How does a binder grip a surface made largely of glycine, alanine and serine, with a few larger hydrophobic side chains and lysines at its edge? That is the problem posed by this site on the mannitol-specific IIC component of a Bacillota phosphotransferase system.

The target sequence, possibly a single domain: MKGKKIEKKISKIVVACDAGMGSSAMGASTLKNKLKQAGVDVEVVNTAIDQIPGDADLVITHESLAQRAKSHAPKAEHISIKNFIGSPVYDELVERLSK

Our starting minibinder, 94 residues long: SSKIQLVIRFLERVIEKMGDDEPEVVEELEFALDALRQADEDDDDSGIPFDFDDERAFESFLNEIKDYVEEKAPEKHVEIVKEEMKEALEEFRS

In silico complex, binder last:
């Protein structure tokens, strides 16, 4: 248990896209590096939407793909972003998961 | 694989031409550039593949940079990005 937090633990984050994975792969690499620098031990992978693993705890997708991502991983927490470049979500997740 | 270097040069040119005008935008583009350079190295331990040999993936990335700059910077900088995208796509297709 992590003290007084909600009991859901984030162990696997998936950054998902349809467009040949270029920008989403860069986004996944950015998030992975930021988490690593903060000492947060969480797996980050990049996949196509139809490849999202069933054990994903958190899925990050572009807003235009959010419904498809939710259909493929209905049990995961979902965060929709407008752009994989410079998203504020990465720093927010580092802060959230550093606790 | 060889196409990742075209994306790297695209970002370098955009960053250079933006100069000091948009330092927060340049900082975020430099994060993207560093991620691409790291992935281009053989011993990169990120484990996340980049595949810019696919023209759809290549163009999608350029458009995402343009959309980011369009959201954060004045129109004159969006024009710079559009010009550099055109050159990068010509190089990709040549």
């Amino acid at each position: 248990m992590k003290g007084k937090k909600i009991e859901k633990k984030i162990s696997k984050i998936v950054v998902a896209c349809d467009a040949g994975m270029g920008s989403s792969a860069m986004g996944a690499s950015t998030l992975k590096n930021k988490l690593k620098q903060a000492g947060v031990d969480v797996e980050v992978v990049n996949t196509a939407i139809d490849q999202i693993p069933g054990d994903a705890d958190l899925v990050i997708t572009h807003e235009s793909l959010a419904q498809r991502a939710k259909s493929h991983a209905p049990k995961a927490e979902h965060i929709s972003i407008k752009n994989f470049i410079g998203s504020p979500v990465y720093d927010e997740l580092v802060e959230r998961l550093s606790k | 694989s060889s196409k990742i270097q075209l994306v790297i040069r695209f970002l370098e040119r955009v960053i250079e031409k933006m100069g000091d005008d948009e330092p927060e935008v340049v900082e975020e583009l430099e994060f993207a550039l560093d991620a691409l350079r790291q992935a281009d190295e053989d011993d990169d331990d990120s484990g996340i593949p980049f595949d810019f040999d696919d023209e759809r993936a290549f163009e999608s990335f350029l458009n995402e940079i343009k959309d980011y700059v369009e959201e954060k910077a004045p129109e004159k900088h969006v024009e710079i990005v559009k010009e550099e995208m055109k050159e990068a796509l010509e190089e990709f297709r040549s």

Every structure and binding effect here is computed, and none is measured. Each step is compared with the baseline, the best design so far. Residues belong to the binder unless assigned to the target.

Problem: Ala32, in helix 2, rests against target Met26. Does swapping alanine 32 to arginine undermine the baseline?

Solution: Yes, predicted binding suffers. No reliable pose emerges, so we can only suspect that a long, charged side chain suits this hydrophobic spot poorly.

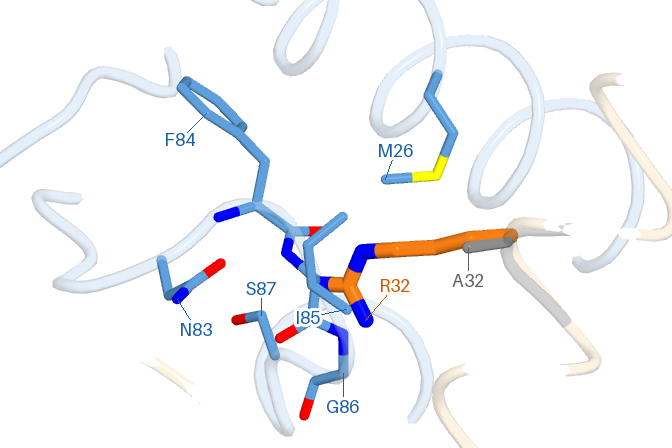
Alanine 32 to arginine, overlaid on the baseline pose near target Met26 and Ile85, with the old side chain gray, the new orange and target residues blue. Here and below, any dashes link polar atoms that lie close in one sampled model; the text follows the consensus of the predictions, so the two can differ.

Problem: Glu28, in helix 2, touches target Gly86. What is the expected effect of glutamate 28 to arginine?

Solution: It is expected to diminish binding. The pose is uncertain, but losing an acid may matter on this lysine-bearing surface.

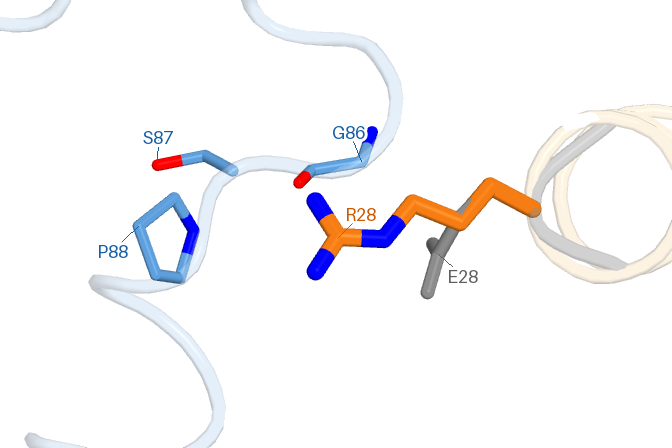
Glutamate 28 to arginine, overlaid near target Gly86, Ser87 and Pro88.

Problem: Ser46, in the loop, makes a backbone hydrogen bond with target Lys32. Does serine 46 to tryptophan improve or worsen binding?

Solution: Neither; the prediction is neutral. Trp46 lies against target Ser29 and Lys32, while Leu36 reaches target Met26 and Tyr68 target Gly86. These gains may only offset the lost bond, and serine stays.

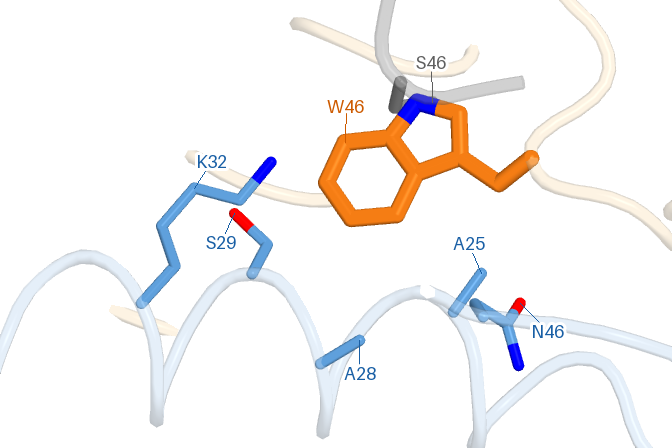
Serine 46 to tryptophan, beside target Ser29 and Lys32.

Problem: Return to Glu28, against target Gly86. After glutamate 28 to tyrosine, does the binder attach better?

Solution: No, it is predicted to attach less well, with no dependable pose. As with arginine, added bulk or the missing acid could be responsible.

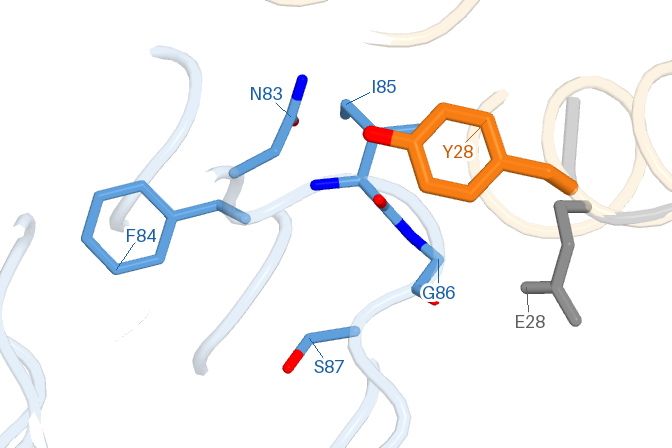
Glutamate 28 to tyrosine, overlaid near target Ile85 and Gly86.

Problem: Consider again Ser46 and its bond to target Lys32. Does serine 46 to glutamine favor or disfavor binding?

Solution: It does neither in the model. Gln46 only grazes target Lys32, Ile48 leaves target Ala25, and Glu64 loses its backbone bond with target Asn83. These contacts seem dispensable here, and the baseline stands.

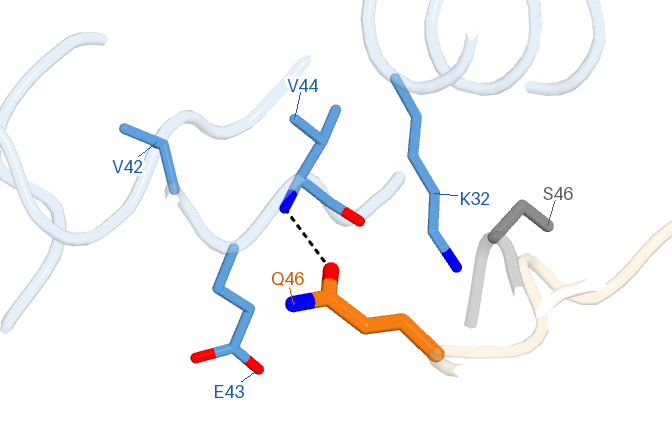
Serine 46 to glutamine, near target Lys32 and Val44.

Problem: Glu71, in helix 3, has no lasting target contact. How does glutamate 71 to lysine alter recognition?

Solution: Predicted recognition worsens, and the binder cannot be placed reliably. Contacts do not explain this, though repulsion from target Lys82 is conceivable.

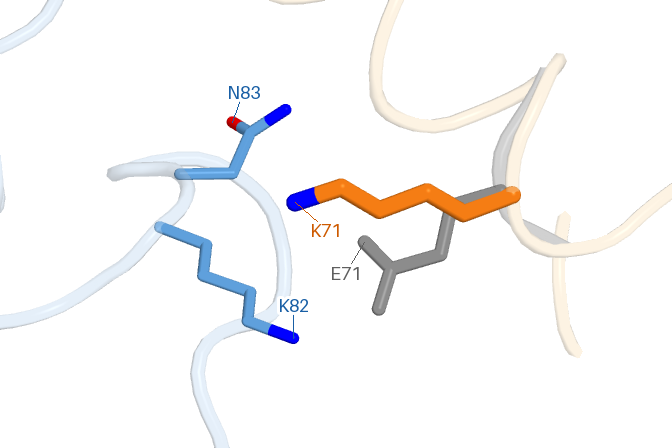
Glutamate 71 to lysine, overlaid near target Lys82 and Asn83.

Problem: Arg56, in helix 3, brushes target Ala19 and Gly20. Does arginine 56 to asparagine undermine the baseline?

Solution: No, predicted binding keeps pace, though the swap is not retained. Asn56 makes no steady contact, Ala57 leaves target Gly20, and Ser46 and Glu64 lose their backbone bonds to the target. The arginine apparently contributes little.

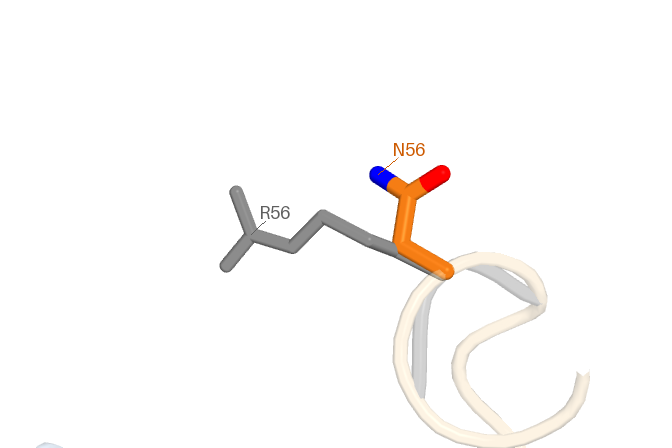
Arginine 56 to asparagine, with no target residue near enough to draw.

Problem: Glu64, in helix 3, touches and hydrogen-bonds to target Ser23, and makes a backbone bond with target Asn83. What should we expect from glutamate 64 to aspartate?

Solution: Expect greatly enhanced binding; this becomes the baseline. Asp64 keeps those contacts, while Ala35 and Leu36 settle onto target Met26. An acid shorter by one methylene may draw the partners closer.

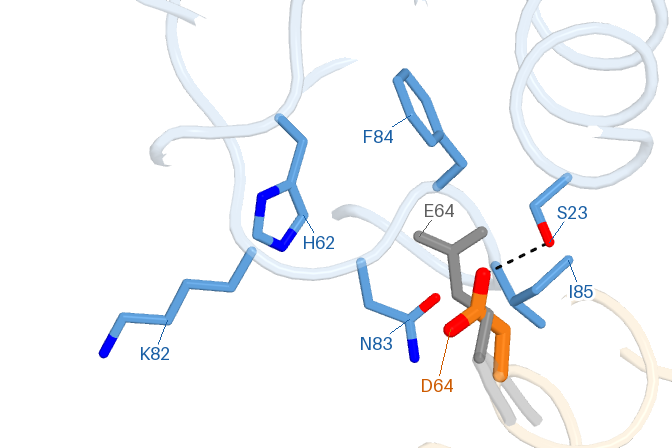
Glutamate 64 to aspartate, beside target Ser23 and Asn83.

Problem: Ala32 still touches target Met26. Does alanine 32 to glutamine improve or worsen binding?

Solution: It improves predicted binding and is carried forward. Gln32 meets target Ile85 and Ser60 bonds to the backbone of target Gly22, although Ala35 and Ile48 shed some contacts. Glutamine plausibly offers reach without arginine's charge.

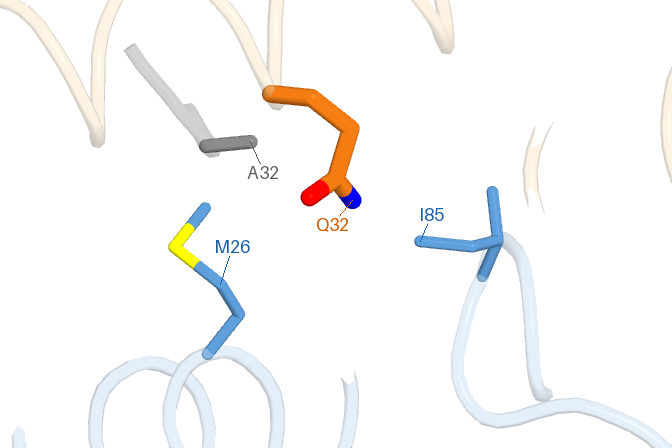
Alanine 32 to glutamine, beside target Met26 and Ile85.

Problem: Glu28 now both touches target Gly86 and hydrogen-bonds to its backbone. After glutamate 28 to valine, does the binder attach better?

Solution: No, modelled attachment weakens. Val28 merely skims target Ile85 and Gly86, Ser46 loses its bond, and Phe50 leaves target Ser29. Since small and large replacements both lose, glutamate's own chemistry probably matters.

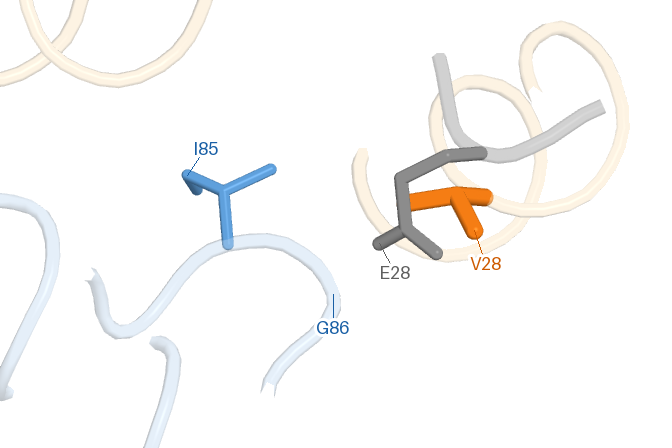
Glutamate 28 to valine, beside target Ile85 and Gly86.

Problem: Ser60, in helix 3, hydrogen-bonds to the backbone of target Gly20 and Gly22 and touches target Met21. Does serine 60 to histidine favor or disfavor binding?

Solution: It strongly disfavors computed binding. His60 lies against target Gly20 and Met21 without either bond, and Ser46, Ile48 and Phe50 lose contacts, though Pro49 reaches target Ala25. A ring probably cannot tuck in where the hydroxyl does.

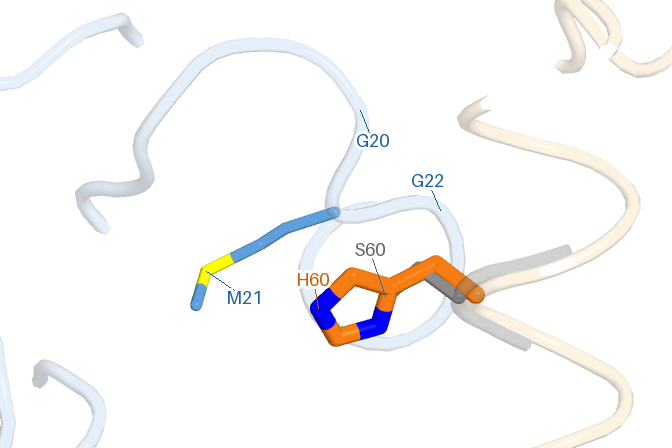
Serine 60 to histidine, beside target Gly20, Met21 and Gly22.

Problem: Val7 in helix 1 and Glu27 in helix 2 make no steady target contact, while Ala35 in helix 2 grazes target Met26. How do valine 7 to leucine, glutamate 27 to alanine and alanine 35 to isoleucine together alter recognition?

Solution: Predicted recognition improves, and all three join the baseline. Ile35 spans target Met26, Ser29 and Thr30, while Leu7 and Ala27 stay off the interface. Gln32 and Phe52 gain contacts; Phe50, Ser60 and Phe61 lose some. Fuller hydrophobic packing is a plausible reason, but no single swap can take the credit.

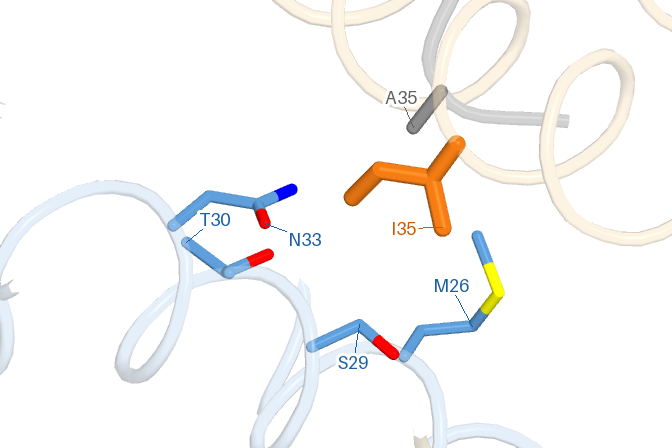
Alanine 35 to isoleucine, beside target Met26, Ser29 and Thr30.

Problem: Leu36 in helix 2 touches target Met26, the loop's Phe50 covers target Ala25 and Met26, and Asp67 in helix 3 brushes target Asn83. Do leucine 36 to lysine, phenylalanine 50 to leucine and aspartate 67 to serine undermine the baseline?

Solution: Yes, severely, by prediction. Lys36 disengages, Leu50 touches target Ala25 and Ser29, and Ser67 remains marginal. Ser60 gains a bond to target Ser23, but Gln32, Ile35 and Phe52 all leave target Met26. Uncovering that methionine probably hurts, though we cannot apportion blame.

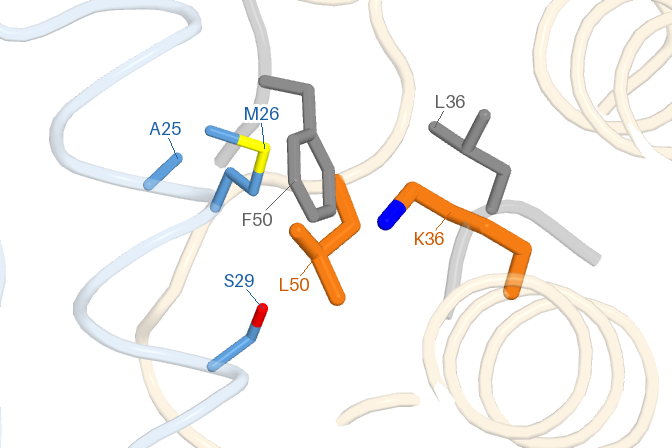
Phenylalanine 50 to leucine and leucine 36 to lysine, near target Ala25, Met26 and Ser29.

Problem: Glu41, in helix 2, sits clear of the target. What is the expected effect of glutamate 41 to alanine?

Solution: Essentially none is expected, and glutamate stays. Ile35 leaves target Thr30, but Ala41 remains off the interface, which likely explains the indifference.

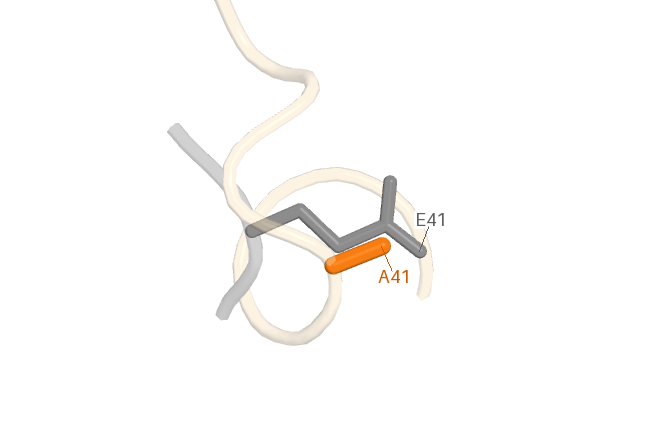
Glutamate 41 to alanine, with no target residue near enough to draw.

Problem: Leu36 touches target Met26, Ala57 in helix 3 touches target Gly20, and Asp64 bonds with target Ser23 and Asn83. Do leucine 36 to phenylalanine, alanine 57 to valine and aspartate 64 to arginine improve or worsen binding?

Solution: They greatly worsen predicted binding, leaving no trustworthy pose. Each enlarges a contact residue and one reverses a charge, so crowding or lost hydrogen bonds could contribute.

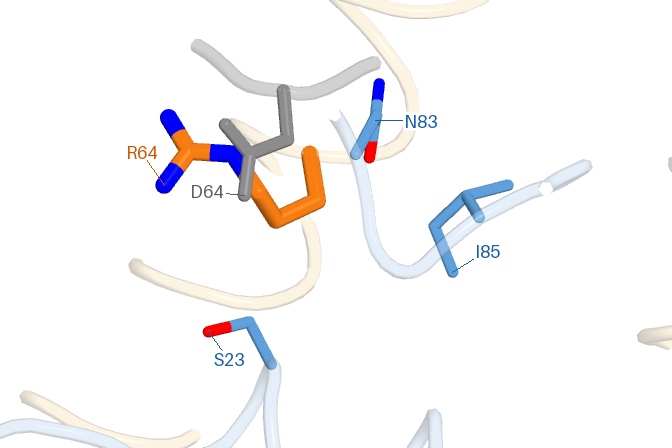
Aspartate 64 to arginine, near target Ser23, Asn83 and Ile85.

Problem: Phe52, in the loop, covers target Gly22 and Met26. After phenylalanine 52 to isoleucine, does the binder attach better?

Solution: No, it is predicted to attach far less well. Ile52 finds no steady contact, Ile48 leaves target Ala25 and Ala28, and Phe50 leaves target Ala25. The flat ring may anchor the loop in a way a branched chain cannot.

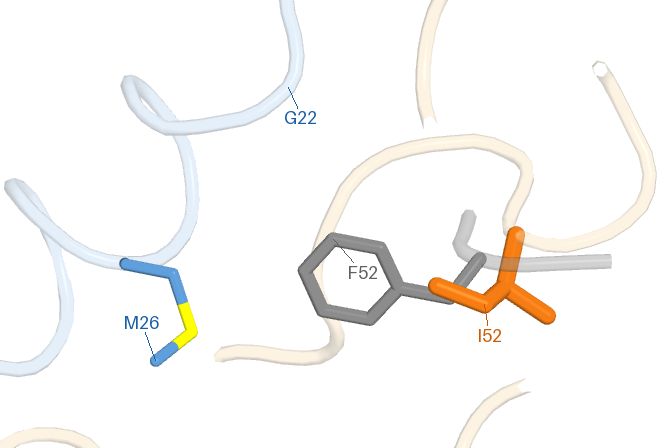
Phenylalanine 52 to isoleucine, near target Gly22 and Met26.

The best design therefore carries Leu7, Ala27, Gln32, Ile35 and Asp64. It is predicted to bind far better than the start, through a confidently modelled interface.

Its sequence: SSKIQLLIRFLERVIEKMGDDEPEVVAELEFQLDILRQADEDDDDSGIPFDFDDERAFESFLNDIKDYVEEKAPEKHVEIVKEEMKEALEEFRS

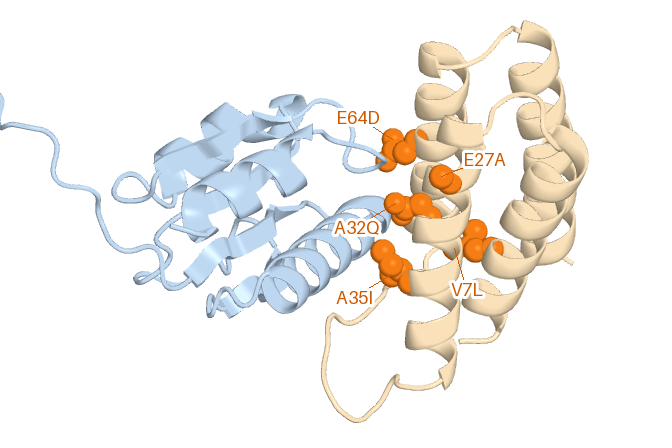
The final complex, with the target pale blue, the binder pale orange and changed side chains as orange spheres.

What, then, does this target want? The predictions favor a hydrophobic cover over target Met26, built from Ile35, Leu36, Phe50, Phe61 and an aromatic Phe52. Neutral Gln32 bridges to target Ile85, which Phe61, Ile65 and Tyr68 also touch, while Phe31 and Ile48 extend the contact along the target helix. Around this core, they favor a short acid at 64 for target Ser23 and Asn83, a small hydroxyl at 60, and glutamate at 28 and 71.

Swaps at 41, 46 and 56 make little predicted difference. The predictions advise against positive charge at 28, 32 or 71, a ring at 60, losing the ring at 52, and combinations that uncover target Met26.